# A nanobody against a Mytilus CARD domain-containing protein

The nanobody covered a largely helical surface on a CARD domain-containing protein from the mussel Mytilus. One helix offered two methionines, a histidine and a glycine, while neighbouring helical and loop segments added several acidic side chains. All structures and binding effects described here, however plausible, were computed and not measured.

Target sequence: MLHTHQIQLQKNYMMFVHGVDCKTDIADHLYQSDVLSTDEKEEICNSALTELESNRILYHILFWKGEDAYTHLLEALKHGEYQDVATEMEKTELSDQEIQLCQIGKYNKV

Starting nanobody: QVQLVESGGGLVQAGGSLRLSCAASGSISRIRWRGWYRQAPGKQRELVAAIDSGGSIFYADSVKGRFTLSRDNAKNTVYLQMNSLKPEDTAVYYCNVLTKSLYWGQGTQVTVSS

Predicted starting complex, target first:
Amino acid sequence: MLHTHQIQLQKNYMMFVHGVDCKTDIADHLYQSDVLSTDEKEEICNSALTELESNRILYHILFWKGEDAYTHLLEALKHGEYQDVATEMEKTELSDQEIQLCQIGKYNKV
Amino acid sequence: QVQLVESGGGLVQAGGSLRLSCAASGSISRIRWRGWYRQAPGKQRELVAAIDSGGSIFYADSVKGRFTLSRDNAKNTVYLQMNSLKPEDTAVYYCNVLTKSLYWGQGTQVTVSS
């Protein structure tokens, strides 16, 4: 995930983790998009997990995925009928300082 | 469709208290999230406090120990009790509600004078 996308995701962490159900349409879309492996999808979709627990696992996995992972996450949210959540996450602005730190590789918060 | 009405904002001196209310009405489906946000002039909107459907509560570090979020499910209302207010708390405060859709209130001004 690009550093700029990591900041956008982190700024929405609590709303994403506490407000979204990722176990069905979202995880399926991320698997079809080749963002999640089979094992990762099975871990997230484990019926013994709460929505909160599954979302925390998904967040951690996505943070270390390739540069297109955030774009696929936004698409997955739209397919899961969380279009307004996707729009809010996409609209999240970075400060000039955050943008500058990302461009020189100094922003690292995972 | 959901409508949100914030109330309880105003002008208060530093060290004072305010209680904000956010009442939800309309066609309310399962509420997954209720959040309080604030935006100071020239700043980005930031999350202040929130509660999920399971009753788990979050506070931003800048307000922990001073602000308390509570809810009244019978009235579809959440409250933000703001104690020990500082000039830095001056902002427009917004509530939101997440079902599958995300609804925002119009905002209420909180001004903390030194």
């Amino acid at each position: 995930m690009l550093h700029t996308h990591q900041i956008q995701l982190q700024k929405n962490y609590m709303m994403f983790v506490h407000g979204v159900d990722c176990k069905t349409d979202i995880a399926d879309h991320l698997y079809q998009s080749d963002v999640l492996s089979t094992d990762e999808k099975e871990e997230i979709c484990n019926s013994a997990l709460t929505e909160l627990e599954s979302n925390r696992i998904l967040y951690h996995i996505l943070f270390w995925k390739g540069e297109d992972a955030y774009t696929h996450l936004l698409e997955a949210l739209k397919h899961g009928e969380y279009q307004d959540v996707a729009t809010e996450m996409e609209k999240t602005e970075l400060s000039d300082q955050e943008i500058q730190l990302c461009q020189i590789g100094k922003y690292n918060k995972v | 469709q959901v409508q949100l009405v914030e109330s309880g904002g105003g002008l208060v001196q530093a060290g004072g208290s305010l209680r904000l209310s956010c009442a939800a009405s309309g066609s309310i489906s399962r509420i997954r999230w209720r959040g309080w946000y604030r935006q100071a002039p020239g700043k980005q909107r930031e999350l202040v406090a929130a509660i999920d459907s399971g009753g788990s509560i979050f506070y931003a570090d800048s307000v922990k120990g001073r602000f308390t979020l509570s809810r009244d499910n019978a009235k579809n209302t959440v409250y933000l009790q703001m104690n020990s207010l500082k000039p830095e708390d001056t902002a427009v405060y917004y509530c939101n509600v997440l079902t599958k859709s995300l609804y925002w209130g119009q905002g209420t001004q909180v001004t903390v004078s030194s």

Residues are numbered sequentially along each chain, not by an antibody scheme. Each change was made to the best design so far and compared with it.

## F to Y at position 58

According to the prediction, F to Y at position 58 made the binder better at holding the target. This CDR2 residue packed against the target's M14 both before and after. Tyrosine kept the aromatic ring, a good partner for methionine, but its hydroxyl made no new contact that would explain the gain. Y58 was carried forward.

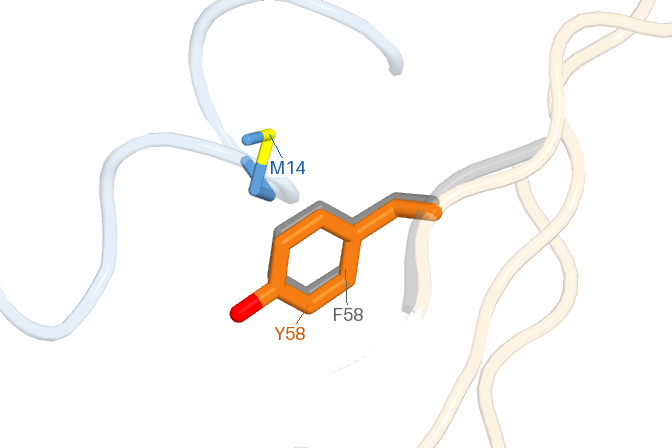
F to Y at position 58 beside the target's M14, with the old side chain in gray, the new one in orange and target residues in blue. Throughout, dashed lines are the polar contacts of just the one model drawn; a bond that most other predictions lack is treated as absent in the text.

## S to N at position 56

With S to N at position 56, affinity was expected to stay about the same. The CDR2 serine only grazed the target's H18, and asparagine grazed both H18 and L52. Either small polar residue seemed acceptable at this edge of the interface. S56 stayed.

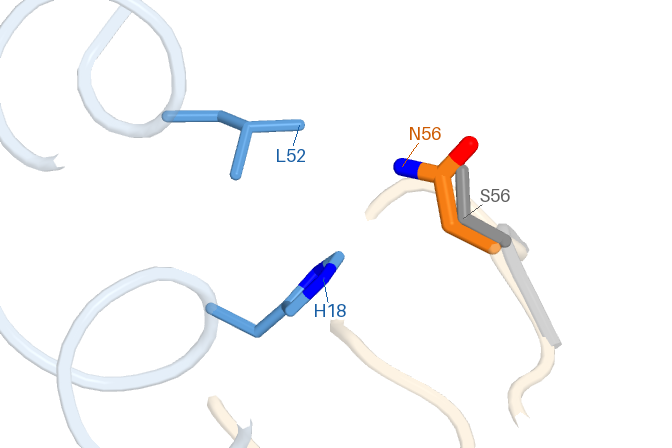
S to N at position 56, with the target's H18 and L52.

## D to N at position 52

When D to N at position 52 was introduced into the best design so far, predicted binding declined. D52, in CDR2, had packed against the target's H18 and hydrogen-bonded to it, whereas the variant could not be placed reliably on the target. Asparagine is nearly the same size but neutral, which suggested that the histidine favored a negatively charged partner. D52 was kept.

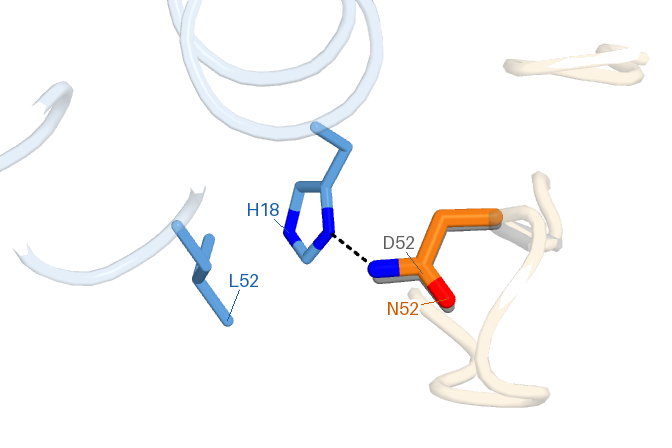
D to N at position 52, with the target's H18 and L52.

## D to R at position 52

The computed effect of D to R at position 52 was strongly detrimental. The aspartate's hydrogen bond and packing with the target's H18 gave way to an uncertain binding arrangement. Arginine removed the carboxylate and added length and positive charge, probably a poorer match for the histidine on both counts. The change was dropped.

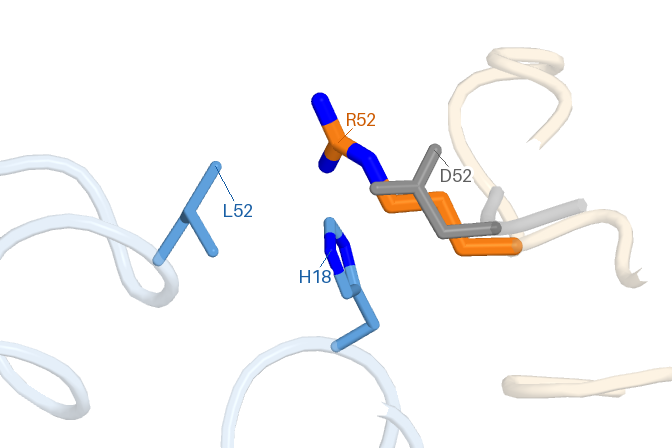
D to R at position 52, shown with H18 and L52 of the target.

## L to E at position 102

In this binder, L to E at position 102 greatly impaired predicted binding. L102, in CDR3, had packed against the target's M15, D84 and E88, with its backbone hydrogen-bonded to D84. No dependable complex emerged with glutamate, which would presumably have removed hydrophobic contact and set a negative charge beside two others. L102 remained.

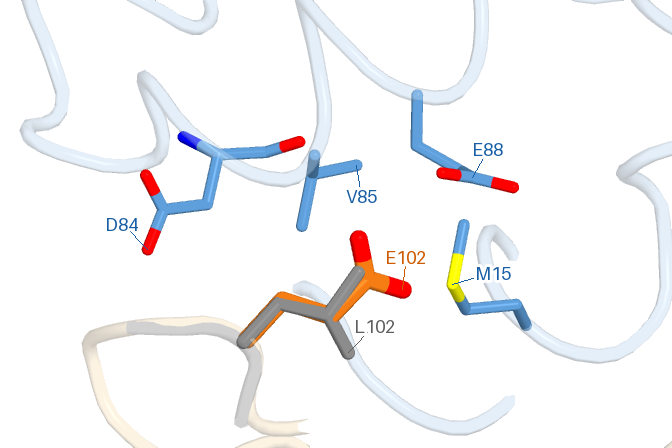
L to E at position 102, with the variant laid onto the earlier design's pose near the target's M15, D84, V85 and E88.

## K to S at position 100

The prediction was that K to S at position 100 weakened the binder's hold. The CDR3 lysine had hydrogen-bonded to the backbone of the target's G80 and lain against E81 and Y82. Serine only brushed E81, apparently too short to replace either the lysine's polar tip or its packing. K100 was retained.

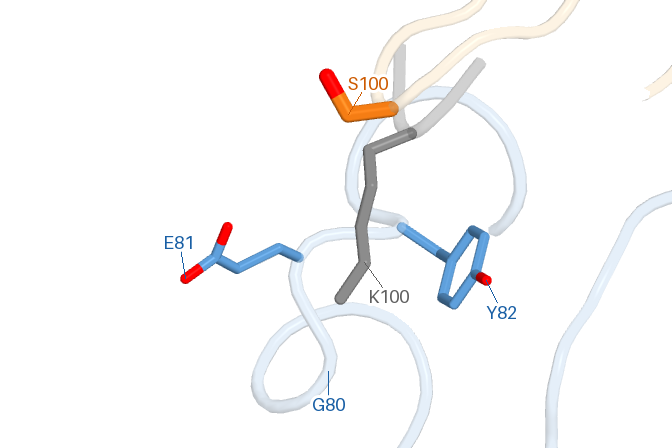
K to S at position 100, with the target's G80, E81 and Y82.

## S to Y at position 101

After S to Y at position 101, affinity was expected to decrease. Both residues made only marginal contact with the target's D84 from this CDR3 position. Next door, the binder's K100 gained a salt bridge to the target's E81 but lost its hydrogen bond to the G80 backbone and its packing on Y82. The bulky ring may have shifted the loop, with the new charge pair failing to repay those losses. S101 stayed.

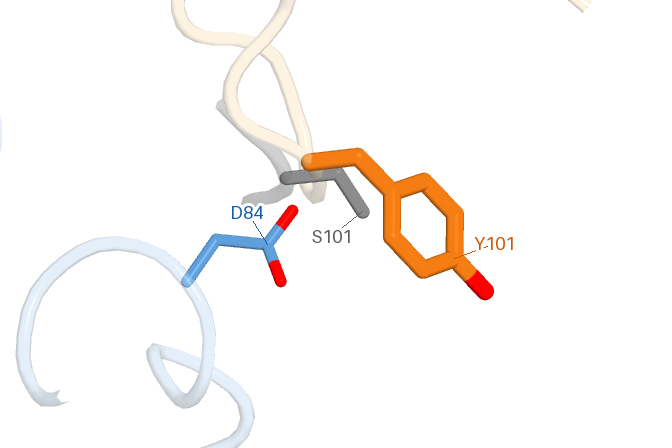
S to Y at position 101, beside the target's D84.

## L to K at position 102

Once L to K at position 102 entered the best design so far, modelled binding fell sharply. Leucine had rested on the target's M15, D84 and E88, but the lysine variant had no trustworthy placement. A positive charge might seem to suit the two acids, yet it fared badly, as the negative one had. The site probably needed a well-fitted hydrophobic side chain, and L102 was kept.

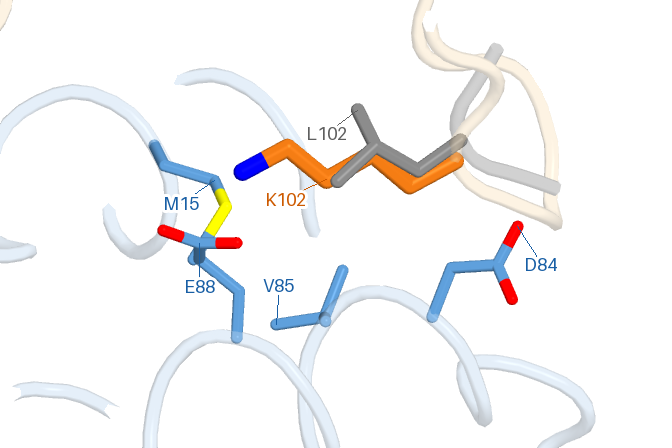
L to K at position 102, with the target's M15, D84, V85 and E88.

## W to G at position 33

For W to G at position 33, the predicted effect on affinity was severely detrimental. The CDR1 tryptophan had spread across the target's M14, M15 and H18, and without it the binding geometry was unresolved. Glycine likely left the methionines uncovered and may also have loosened the loop. The change was discarded.

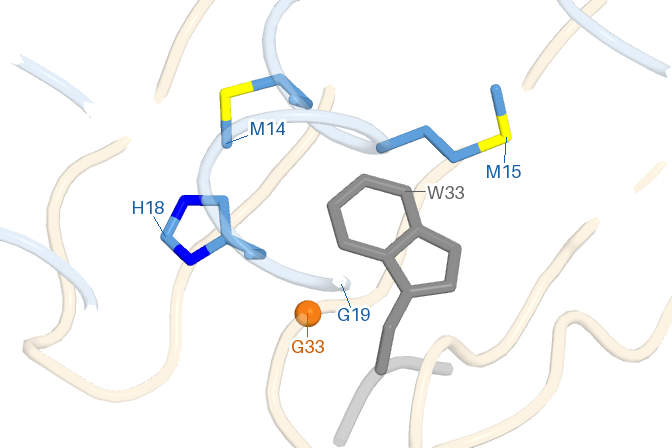
W to G at position 33, with the target's M14, M15, H18 and G19.

## Y to G at position 58

Introduced into this binder, Y to G at position 58 badly impaired computed binding. Tyrosine had packed on the target's M14, while the glycine variant could not be positioned with confidence. Although this CDR2 ring had just one partner, its cover of the methionine appeared important. Y58 stayed.

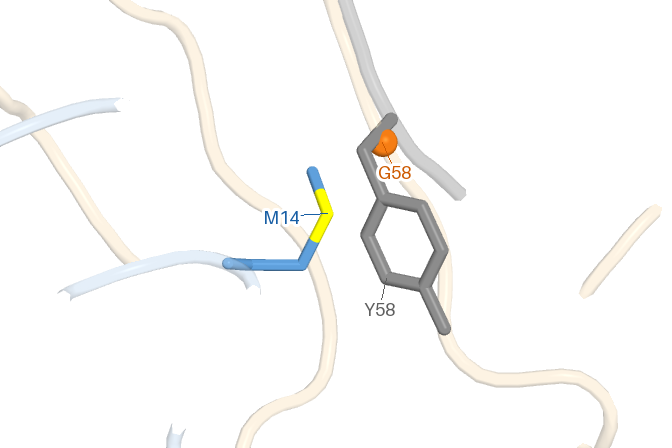
Y to G at position 58, beside the target's M14.

## R to F at position 32

According to the prediction, R to F at position 32 left the binder far worse at holding the target. R32, in CDR1, had packed on the target's G19, formed a salt bridge with E51 and hydrogen-bonded to Y82. Phenylalanine yielded no reliable complex. A rigid, nonpolar ring was probably ill suited to the exposed backbone and polar groups around G19. R32 was kept.

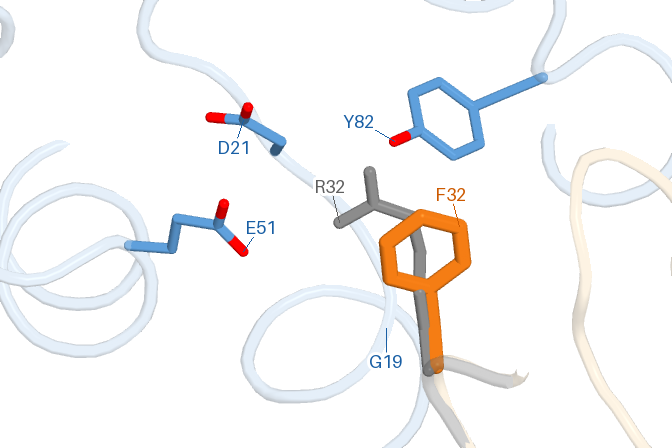
R to F at position 32, with the target's G19, D21, E51 and Y82.

## R to L at position 32

With R to L at position 32, affinity was expected to drop steeply. Arginine's contacts with the target's G19, E51 and Y82 were again replaced by an uncertain arrangement. Leucine is smaller than phenylalanine but equally unable to hydrogen-bond through its side chain, which pointed to a need for polarity. The change was not kept.

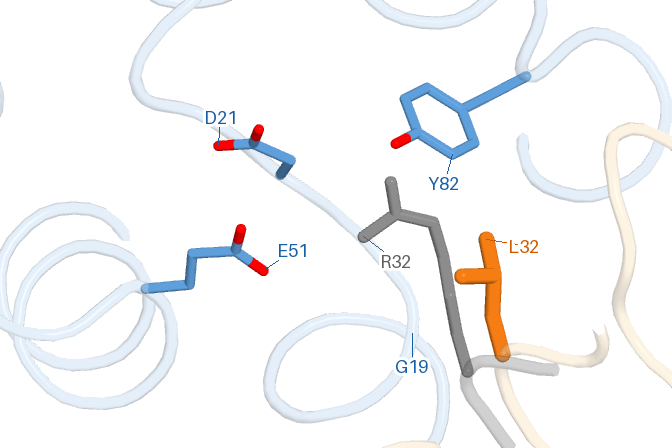
R to L at position 32, shown with G19, D21, E51 and Y82 of the target.

## R to N at position 32

When R to N at position 32 was made in the best design so far, predicted binding held roughly steady. Asparagine gave up the bonds to the target's E51 and Y82, but still packed on G19 and gained a hydrogen bond to its backbone. Positive charge therefore seemed dispensable if a polar group could engage the target's main chain. With no clear gain, R32 stayed.

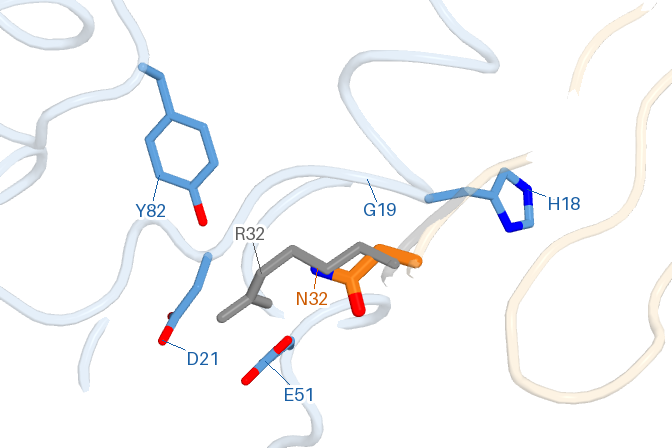
R to N at position 32, with the target's H18, G19, D21, E51 and Y82.

## Y to R at position 58

The expected effect of Y to R at position 58 was heavily detrimental. Tyrosine had lain against the target's M14, and the arginine variant had no well-defined position on the target. Together with the glycine result, this suggested that the methionine favored an aromatic face, for which a long charged chain was no substitute. Y58 was retained.

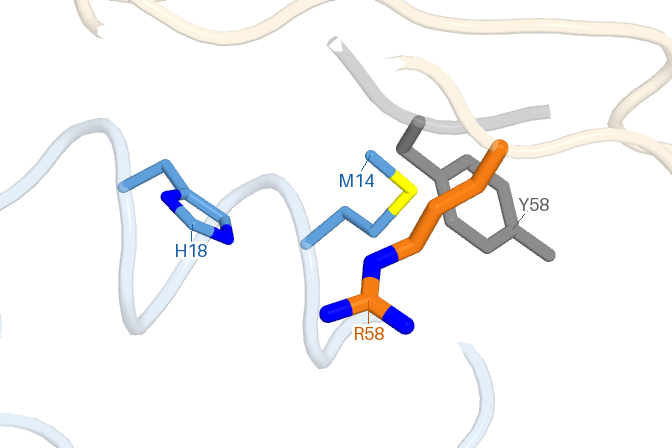
Y to R at position 58, with the target's M14 and H18.

## R to S at position 32

In this binder, R to S at position 32 improved predicted binding. Like asparagine, serine packed on the target's G19 and hydrogen-bonded to its backbone, giving up the bonds to E51 and Y82. Elsewhere, the binder's W104 began packing on the target's E88, and the binder's R30 lost its salt bridge to E51. Serine's smaller size may have let the nanobody settle more favorably, though the contacts at position 32 alone did not explain its advantage over asparagine. S32 was carried forward alongside Y58.

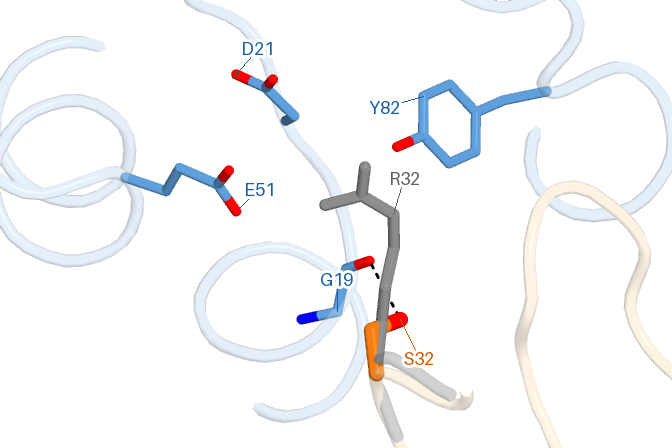
R to S at position 32, with the target's G19, D21, E51 and Y82.

## L to I at position 102

The prediction had L to I at position 102 making the binder worse at holding the target. Isoleucine kept the packing on the target's M15, D84 and E88 and the backbone hydrogen bond to D84, and also reached V85. However, the binder's W104 lost its contact with E88. Staying hydrophobic cost less than either charge had, but branching closer to the backbone may have disturbed the fit. L102 stayed.

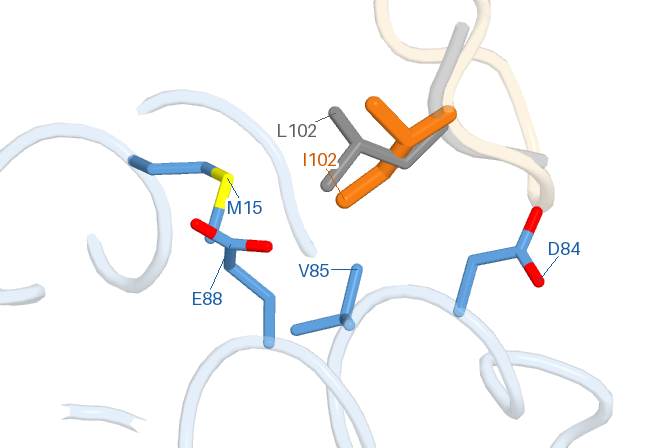
L to I at position 102, with the target's M15, D84, V85 and E88.

## R to H at position 30

After R to H at position 30, affinity was expected to remain much as it was. By now this CDR1 arginine only skimmed the target's E51, and histidine made no consistent contact with the target. There was apparently little to lose here. R30 was kept.

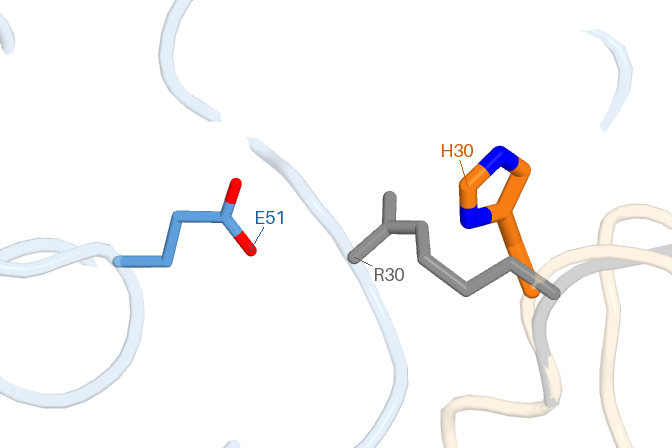
R to H at position 30, with the target's E51.

## W to Y at position 33

When W to Y at position 33 was introduced into the best design so far, modelled binding improved. Tyrosine kept the packing on the target's M14 and M15 but lost tryptophan's contact with H18. Set against glycine, this suggested that aromatic cover of the methionines was what mattered. The smaller ring may have fitted more comfortably, although the contacts did not account for the gain. Y33 was carried forward.

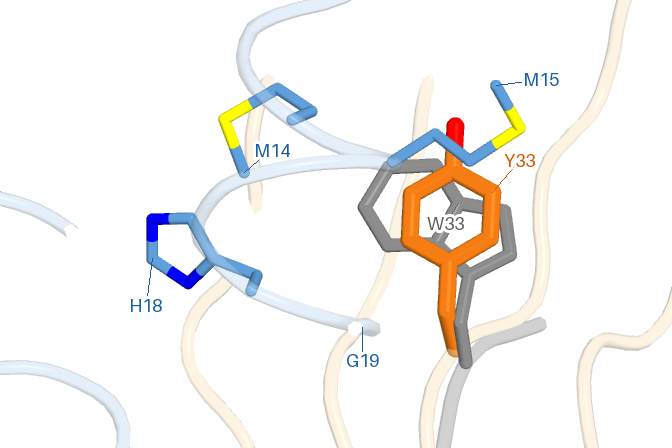
W to Y at position 33, with the target's M14, M15, H18 and G19.

## The final design

The best design overall combined F to Y at position 58, R to S at position 32 and W to Y at position 33. It was predicted to bind far better than the starting nanobody, and its interface was modelled with confidence.

Final sequence: QVQLVESGGGLVQAGGSLRLSCAASGSISRISYRGWYRQAPGKQRELVAAIDSGGSIYYADSVKGRFTLSRDNAKNTVYLQMNSLKPEDTAVYYCNVLTKSLYWGQGTQVTVSS

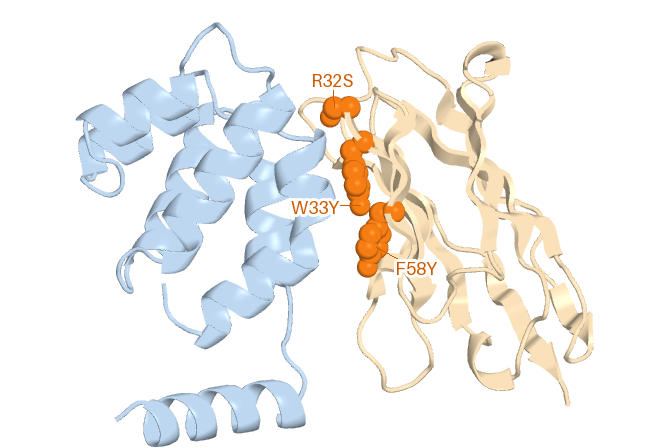
The whole final complex, with the target in pale blue, the binder in pale orange and the side chains that differ from the start as orange spheres.

## What this target wants from a binder

The predictions favored aromatic cover for the target's methionines, with binder Y33 on M14 and M15 and binder Y58 on M14. Binder position 102 did best with leucine against the target's M15, D84 and E88. Around this core, they favored a small polar residue at binder position 32 for the G19 backbone, aspartate at 52 for H18, and lysine at 100 for the G80 backbone and Y82.

Other binder residues contributed to the final interface but were never varied. L47 packed on the target's M14, L98 packed on G19 and V85, R45 formed a salt bridge with E88, and Q44 contacted K11, E93 and the L94 backbone. Binder positions 30 and 56 each tolerated the one change tried.

The predictions argued against glycine in place of either aromatic ring, arginine at 58, either charge or isoleucine at 102, and nonpolar bulk at 32. They also disfavored losing the carboxylate at 52, shortening the side chain at 100 and placing a large ring at 101. On this surface, close packing and hydrogen bonds to the target's backbone appeared to matter more than extra salt bridges.